The site on this DUF4258 domain-containing protein, from an Actinomycetota bacterium, posed a mixed chemical problem. A strand edge offered backbone hydrogen bonds, while the neighbouring helices set nonpolar side chains among charged and polar ones. A binder had to cover the greasy patches without stranding charges away from water.

The target sequence: MPPRPLLFTNHALQRMNERGVTPEDVVSAMRRPAGDPRPGSAGNHVVVGYASGGRLLRVVFASDGESVVTVIWVSS

The starting 93-residue minibinder: MERILRALRERLGDLPITADPEAITVLKGKRRIVIRRAPVEVNGRIHGNLLAMVFPVDAPRTPSVIPLNAVLFSDEWSEQDIVDGIVDTVRNQ

Computed backbone of the complex, before any changes:
């Protein structure tokens, strides 16, 4: 984890609300990754990890590694 | 939360601050900053992180309101670093 705090933008918070994802879910996924981070488009990167309750969550971060861009539940 | 509240009152004493057992609220200009715990259980251990949420000052105080942004501070940080981070968040509004 970087030493800087984790930022959630309004856009990310809207996606989280729509999809029923809490900030706690994001932290859980970051601490319980299901593989190595992967590059995304436009310099973003992606972490997939286990949210609260054990569901897989895909978290997309901005290129700075500090801002959450969006979240997506991984379909089983 | 009591030690963080005390430190925030010292560092941000020119701003209105209120608190209840669940949250600290700071008013800065047209913004309302609400700080609460965000606990996460990992492998049987609870991590009591802090979440600072930024709202318009006149936004309804209901759970359905989406913050303008939020910042999460790890419980692995020192108390001083957490307080510094919250102060920076408030002052940047």
């Amino acid at each position: 984890m970087p030493p800087r705090p984790l930022l959630f933008t309004n856009h990310a918070l809207q996606r989280m609300n729509e999809r029923g994802v809490t900030p706690e879910d994001v932290v859980s996924a970051m601490r319980r990754p299901a593989g190595d981070p992967r590059p995304g488009s436009a310099g973003n990167h992606v972490v997939v990890g286990y949210a609260s309750g054990g569901r897989l969550l895909r978290v997309v971060f901005a290129s700075d590694g500090e801002s959450v861009v969006t979240v997506i539940w991984v379909s089983s | 939360m009591e030690r963080i509240l005390r430190a925030l009152r010292e560092r941000l004493g020119d701003l209105p601050i209120t608190a209840d057992p669940e949250a600290i609220t700071v008013l800065k200009g047209k913004r309302r900053i609400v700080i609460r715990r965000a606990p996460v259980e990992v492998n049987g251990r609870i991590h009591g992180n802090l979440l600072a949420m930024v709202f318009p000052v006149d936004a309804p105080r209901t759970p359905s309101v989406i913050p303008l942004n939020a910042v999460l501070f790890s419980d692995e940080w020192s108390e001083q670093d957490i307080v510094d981070g919250i102060v920076d968040t408030v002052r940047n509004q």

All structures and effects on binding here are a model's predictions, presumably reasonable but never measured.

At the outset, binder Ala70 and Leu72 paired through their backbones with target Phe8 and Leu6. Binder Val40, Val42 and Leu51 lay against the target's helical face, and binder Arg36 and Asp75 formed salt bridges with target Glu24 and Arg31, respectively. Each mutant was made from, and compared with, the best design so far, called the reference.

## Mutant 1: L72R

Besides pairing with the target strand, binder Leu72 rested against target Phe8 and Val27. If tested, L72R was expected to come out far behind the reference, and it was dropped. No reliable bound structure emerged, so its contacts could not be read. Presumably this nonpolar patch could not repay the cost of stripping water from a guanidinium group.

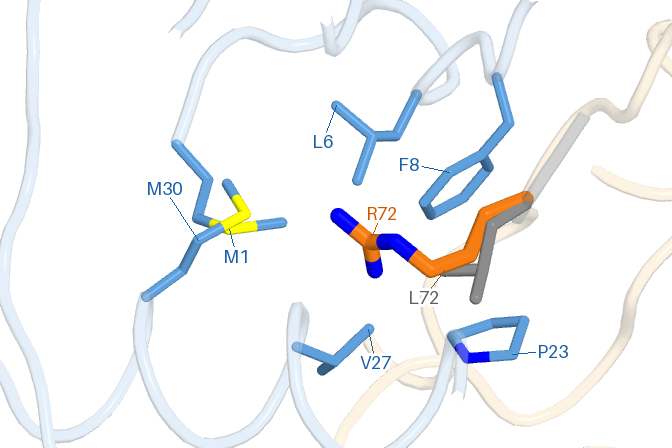
L72R is laid onto the earlier design's pose, with the old side chain gray, the new one orange, and target residues including Leu6, Phe8 and Val27 blue. Throughout, dashed lines are the polar contacts of just the one model drawn; the description keeps to bonds found in a majority of the models.

## Mutant 2: N49D

Asn49, in a binder loop, only grazed target Val27 and Arg31. On assessment, N49D was predicted to outperform the reference, and it became the new one. Asp49 formed a salt bridge with target Arg31. That likely explained the gain, since aspartate added a complementary charge with almost no difference in shape.

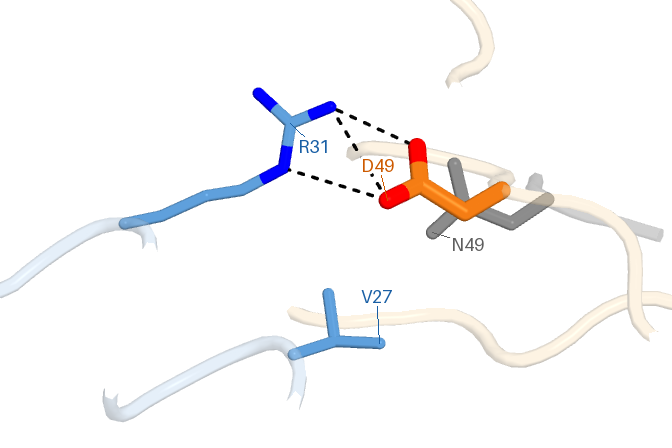
N49D is shown with target Val27 and Arg31.

## Mutant 3: G48E

The adjacent binder loop residue, Gly48, had no lasting contact with the target. The binder with G48E matched the reference in predicted affinity, and the change was not kept. Glu48 found no partner either, so merely adding an acid nearby seemed insufficient. Binder Leu72 lost packing against target Leu6 and Phe8 without apparent cost.

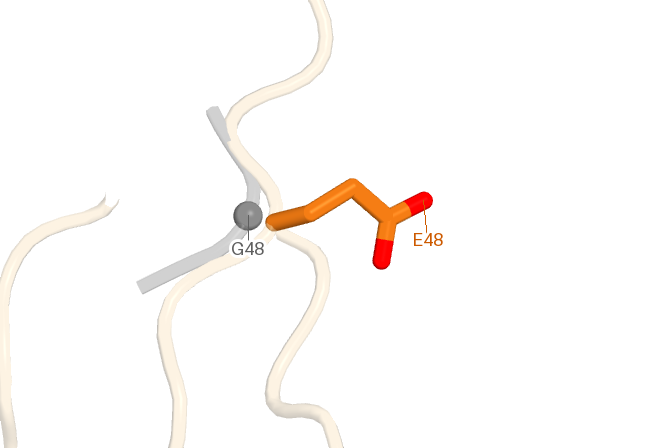
G48E is shown, with no target residue close enough to draw.

## Mutant 4: T62S

Binder Thr62 also sat in a loop without a steady target partner. The T62S variant was computed to bind about as tightly as the reference and was set aside. Serine likewise made no persistent contact, suggesting that the missing methyl group had contributed little.

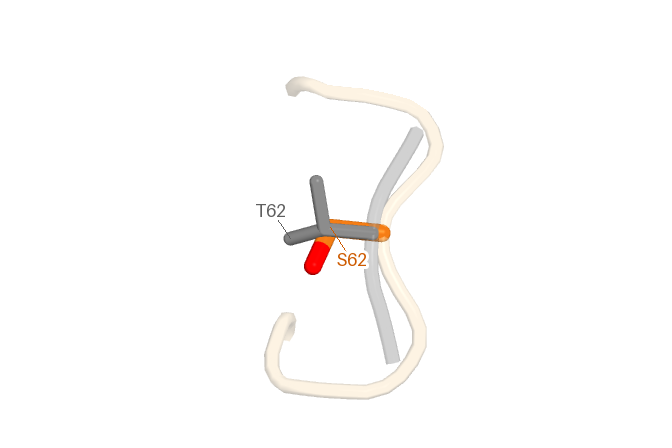
T62S appears without target residues, none being near enough to draw.

## Mutant 5: D75M

From its loop, binder Asp75 made a salt bridge with target Arg31. Against the reference, D75M was predicted to leave a poorer binder, and it was discarded. Methionine did not settle on the target, and contacts around binder Ala38 and Val40 shifted. The lost charge pairing was the simplest explanation, with binder Asp49 apparently unable to cover for it.

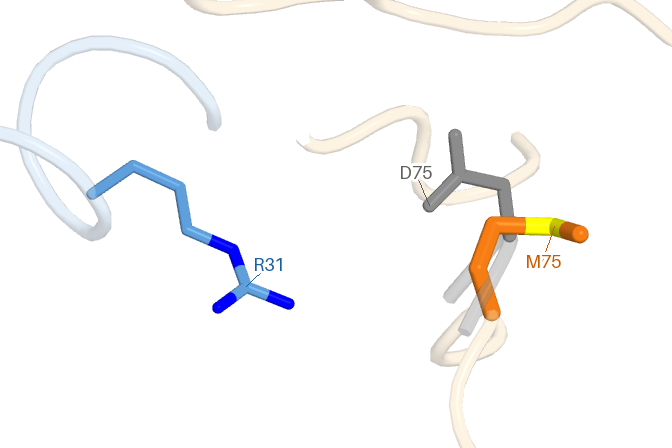
D75M is shown beside target Arg31.

## Mutant 6: N69Y

Asn69, on the binder's pairing strand, lightly brushed target Leu7, Phe8 and Leu13. Compared with the reference, N69Y produced equivalent modelled binding and was not retained. The tyrosine leaned on target Leu7, while other contacts were traded along the helical face. Any benefit from the ring may have been small or offset.

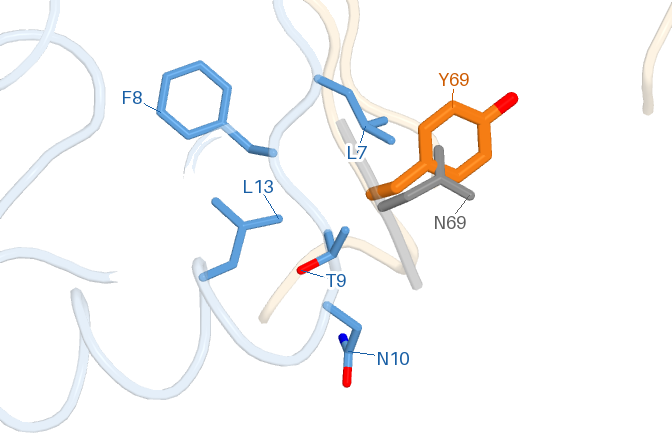
N69Y is shown with target Leu7 through Asn10, and Leu13.

## Mutant 7: I66L

Binder Ile66 reached from a loop to target Leu13, Gln14 and Asn17. In a test, I66L would be expected to finish level with the reference, so isoleucine stayed. Leucine held on to target Gln14 and Asn17 but left Leu13. In this setting, the position of the side-chain branch seemed to matter little.

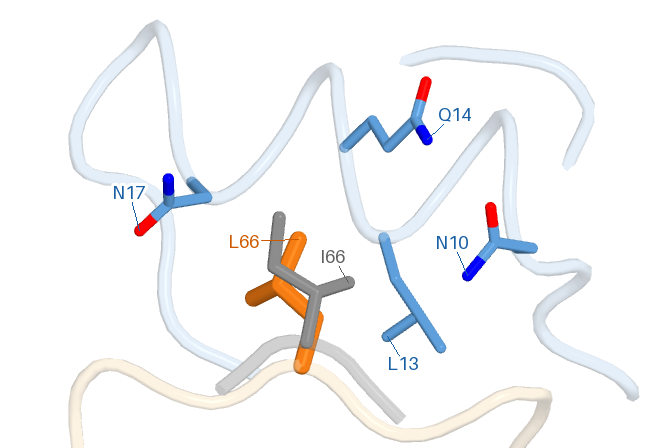
I66L is shown among target Asn10, Leu13, Gln14 and Asn17.

## Mutant 8: A38S

The small binder loop residue Ala38 lay against target Glu24. When A38S was assessed, its predicted performance resembled that of the reference, which remained in place. Serine touched target Val27 instead, and binder Val40 exchanged target Glu24 for Arg31 and Arg32. There was apparently room for a hydroxyl, but no reward for it.

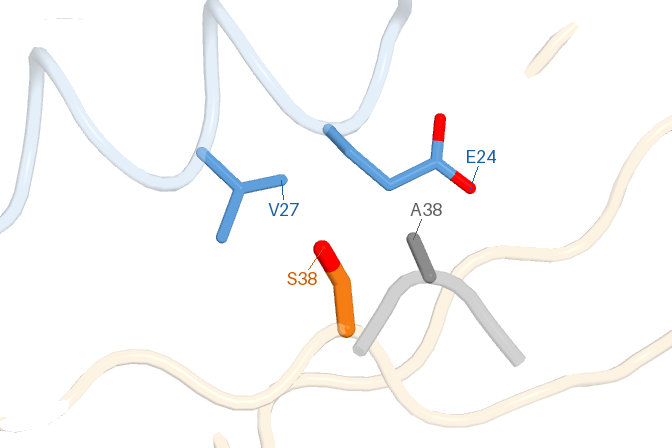
A38S is shown with target Glu24 and Val27.

## Mutant 9: W77L

Trp77, in a binder loop, covered target Pro3, Arg4 and Pro5. The binder with W77L was predicted to outbind the reference and was carried forward. Leucine only skimmed target Pro3. Meanwhile, binder Ala38 moved from target Glu24 to Val27, and binder Val40 from target Glu24 to Arg31 and Arg32. Removing the bulky indole may have let the binder seat better, but similar shifts had accompanied D75M and A38S without benefit, so the contacts alone did not explain the gain.

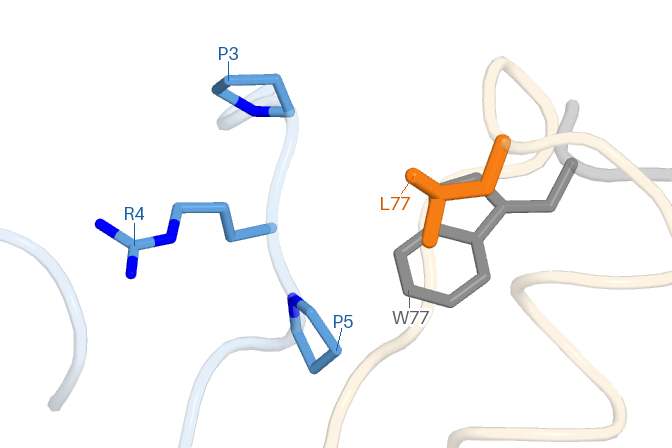
W77L is shown with target Pro3, Arg4 and Pro5.

## Mutant 10: D75W

Binder Asp75 still paired with target Arg31 in the new reference. The D75W variant was modelled as binding far less tightly and was rejected. Tryptophan lay against the arginine without a salt bridge, and binder Ala38 and Val40 lost their recently acquired contacts. As with methionine, the missing carboxylate was the likely problem, perhaps compounded here by bulk.

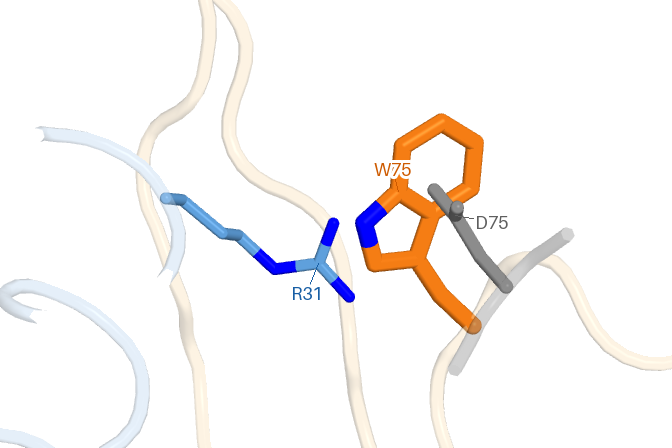
D75W is shown next to target Arg31.

## Mutant 11: L68D

Leu68, on the binder's pairing strand, shared a backbone hydrogen bond with target Asn10. Against the reference, L68D was predicted to give a better binder, and it joined N49D and W77L. Asp68 gave up that bond and made only glancing contact with target Asn10 and Leu13. Elsewhere, binder His47 regained a hydrogen bond to target Arg31, binder Ile66 reached target Thr22, and binder Val71 met target Leu7, although binder Ser74 left target Met1. The benefit probably came from this wider adjustment, since the carboxylate had no clear partner.

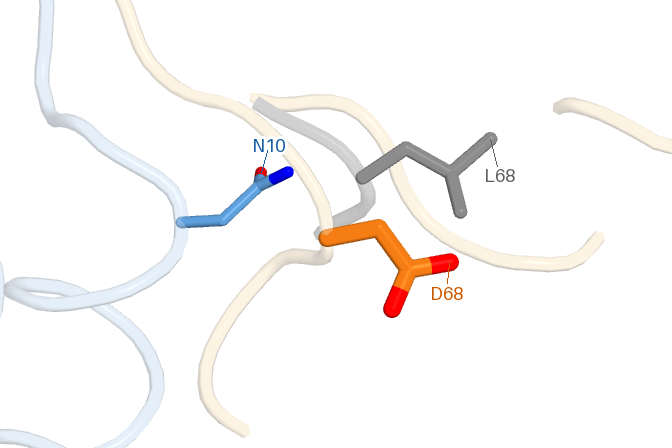
L68D is shown beside target Asn10.

## Mutant 12: A38W

Binder Ala38 now sat against target Val27. Relative to the reference, A38W produced much looser predicted binding, and alanine was kept. The indole contacted target Pro23 and Glu24, while binder Arg36 lost its salt bridge to that glutamate and binder Leu51 lost its packing there. Given that serine had been tolerated, crowding was the likely cause. The backbone bond from binder residue 68 to target Asn10 returned but evidently did not compensate.

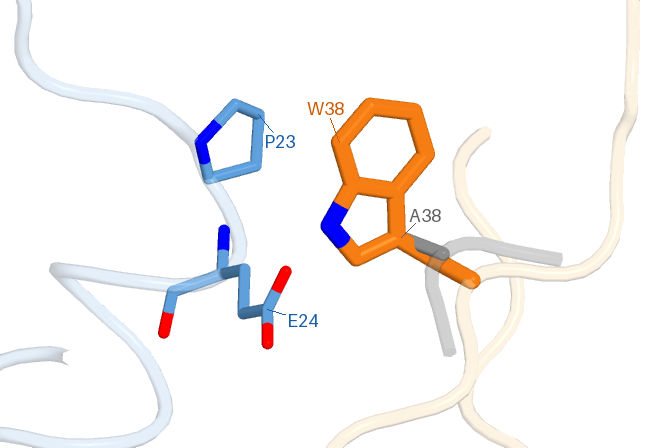
A38W is shown with target Pro23 and Glu24, the old binder laid onto the new pose.

## Mutant 13: L72K

Binder Leu72 was by now nestled among target Met1, Leu6, Val27 and Met30, with its backbone bonded to Leu6. Were L72K tested, it would be expected to fall behind the reference, and it was not adopted. Lysine preserved the backbone bond and the packing, except with target Met1. Its methylenes could probably imitate leucine in part, but, as with arginine, a positive charge seemed ill suited to these surroundings.

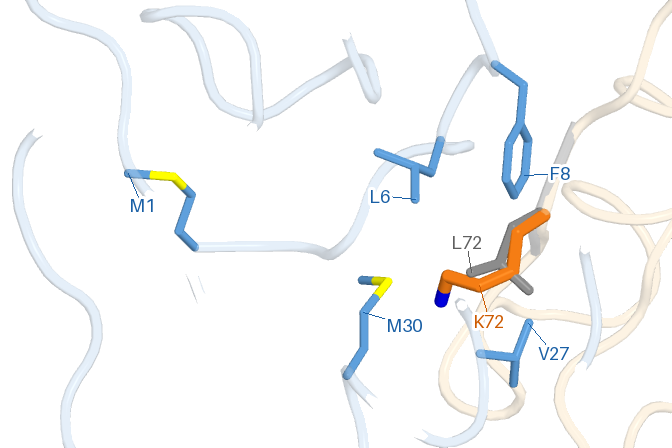
L72K is shown among target Met1, Leu6, Phe8, Val27 and Met30.

## Mutant 14: V71Q

On the same strand, binder Val71 touched target Pro5 and Leu7. Assessment of V71Q predicted that it would underperform the reference, so valine stayed. Glutamine retained target Leu7 but lost Pro5, and contacts on the helical face rearranged. A flexible, polar side chain was probably a poor substitute for a compact, strand-favoring one between nonpolar partners.

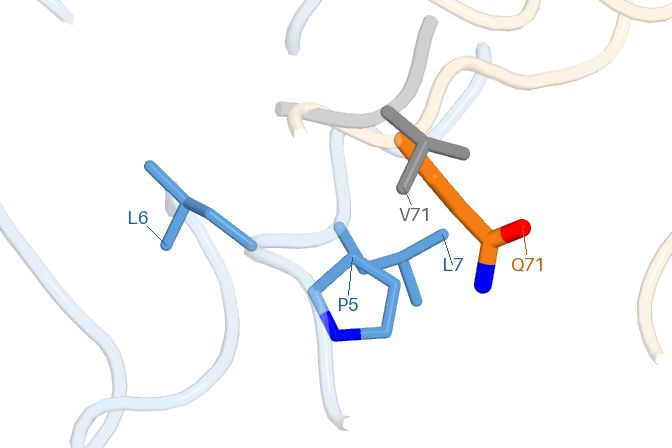
V71Q is shown with target Pro5, Leu6 and Leu7.

## Mutant 15: I66T

In this reference, binder Ile66 lay against target Met16, Asn17 and Thr22. The binder with I66T fell far short in computed affinity and was dropped. Threonine touched target Leu13 and Gln14 instead, while binder Ala38 and Val40 returned to target Glu24. Threonine shares isoleucine's beta branch but is shorter and polar, so it presumably could not fill the same patch.

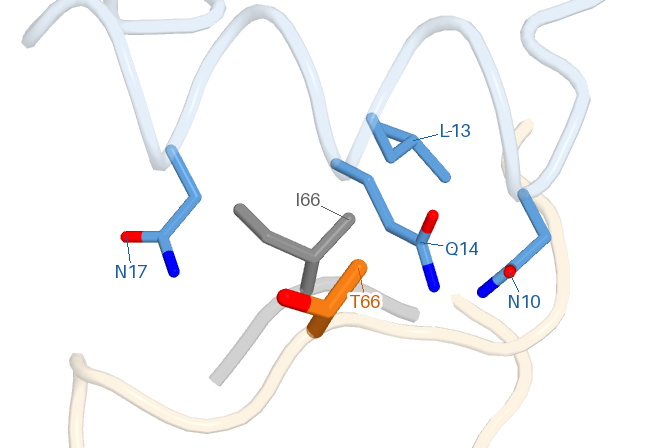
I66T is shown with target Asn10, Leu13, Gln14 and Asn17, the old binder laid onto the new pose.

## Mutant 16: V71W

This change put a large aromatic ring where binder Val71 met target Pro5 and Leu7. Against the reference, V71W was predicted to weaken binding, and it was not kept. Tryptophan retained both partners, but binder Leu51, Met53 and Ile66 parted from target Glu24, Pro23 and Met16, respectively. Its bulk may have levered the surfaces apart, suggesting that size mattered here as well as polarity.

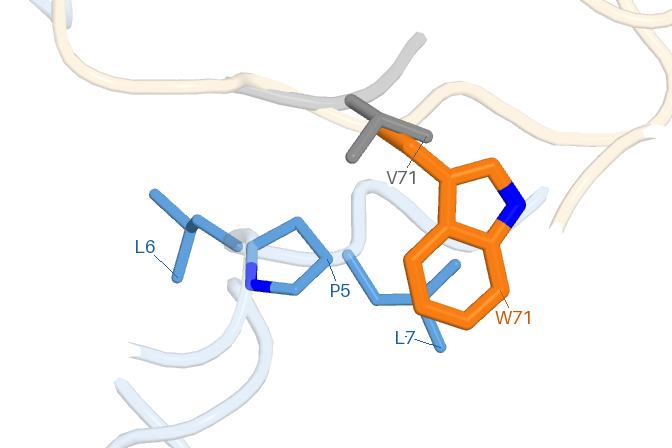
V71W is shown alongside target Pro5, Leu6 and Leu7.

## Mutant 17: I66L

I66L came up again, now in a binder carrying W77L and L68D, whose Ile66 touched target Met16, Asn17 and Thr22. Compared with this reference, it produced far looser modelled binding and was rejected. Leucine contacted target Gln14 and Asn17, as before, and binder Ala38 and Val40 slipped back to target Glu24. The once neutral swap probably became costly because isoleucine had since found a fit against target Met16 and Thr22 that leucine did not reproduce.

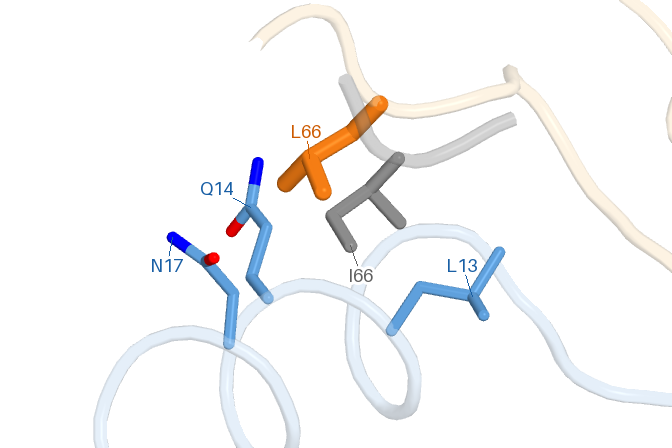
I66L is shown with target Leu13, Gln14 and Asn17, the old binder laid onto the new pose.

## The resulting design

The best design was mutant 11, N49D/L68D/W77L, predicted to bind far better than the starting design, with a confidently modelled interface.

Its sequence: MERILRALRERLGDLPITADPEAITVLKGKRRIVIRRAPVEVNGRIHGDLLAMVFPVDAPRTPSVIPDNAVLFSDELSEQDIVDGIVDTVRNQ

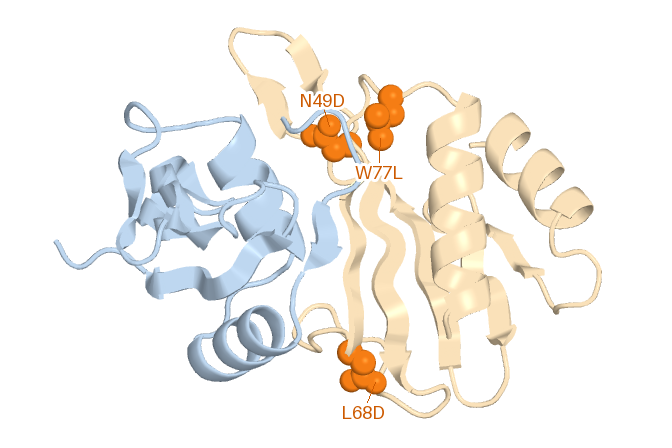
The whole final complex is shown with the target pale blue, the binder pale orange, and the N49D/L68D/W77L side chains as orange spheres.

## What this target wanted

The predictions favored a binder strand paired through Ala70 and Leu72 with target Phe8 and Leu6. Along it, they preferred compact, nonpolar valine at 71 to glutamine or tryptophan, and leucine at 72 to a positive charge. Once binder Ile66 was seated against target Met16, Asn17 and Thr22, its particular shape appeared to matter too.

On the helical face, they favored carboxylates at binder positions 49 and 75, both engaging target Arg31 alongside binder His47. Binder position 38 was best left small, apparently leaving room for the salt bridge from binder Arg36 to target Glu24. Binder Val40, Val42, Leu51 and Met53 supplied the surrounding packing, though they were never varied.

At the margins, the models preferred leucine to tryptophan at binder position 77 and aspartate to leucine at 68, despite less direct contact. They argued against bulk at binder positions 38 and 71, against burying a charge at 72, against removing the acid at 75, and against assuming that a conservative change at 66 would stay harmless after its surroundings had moved.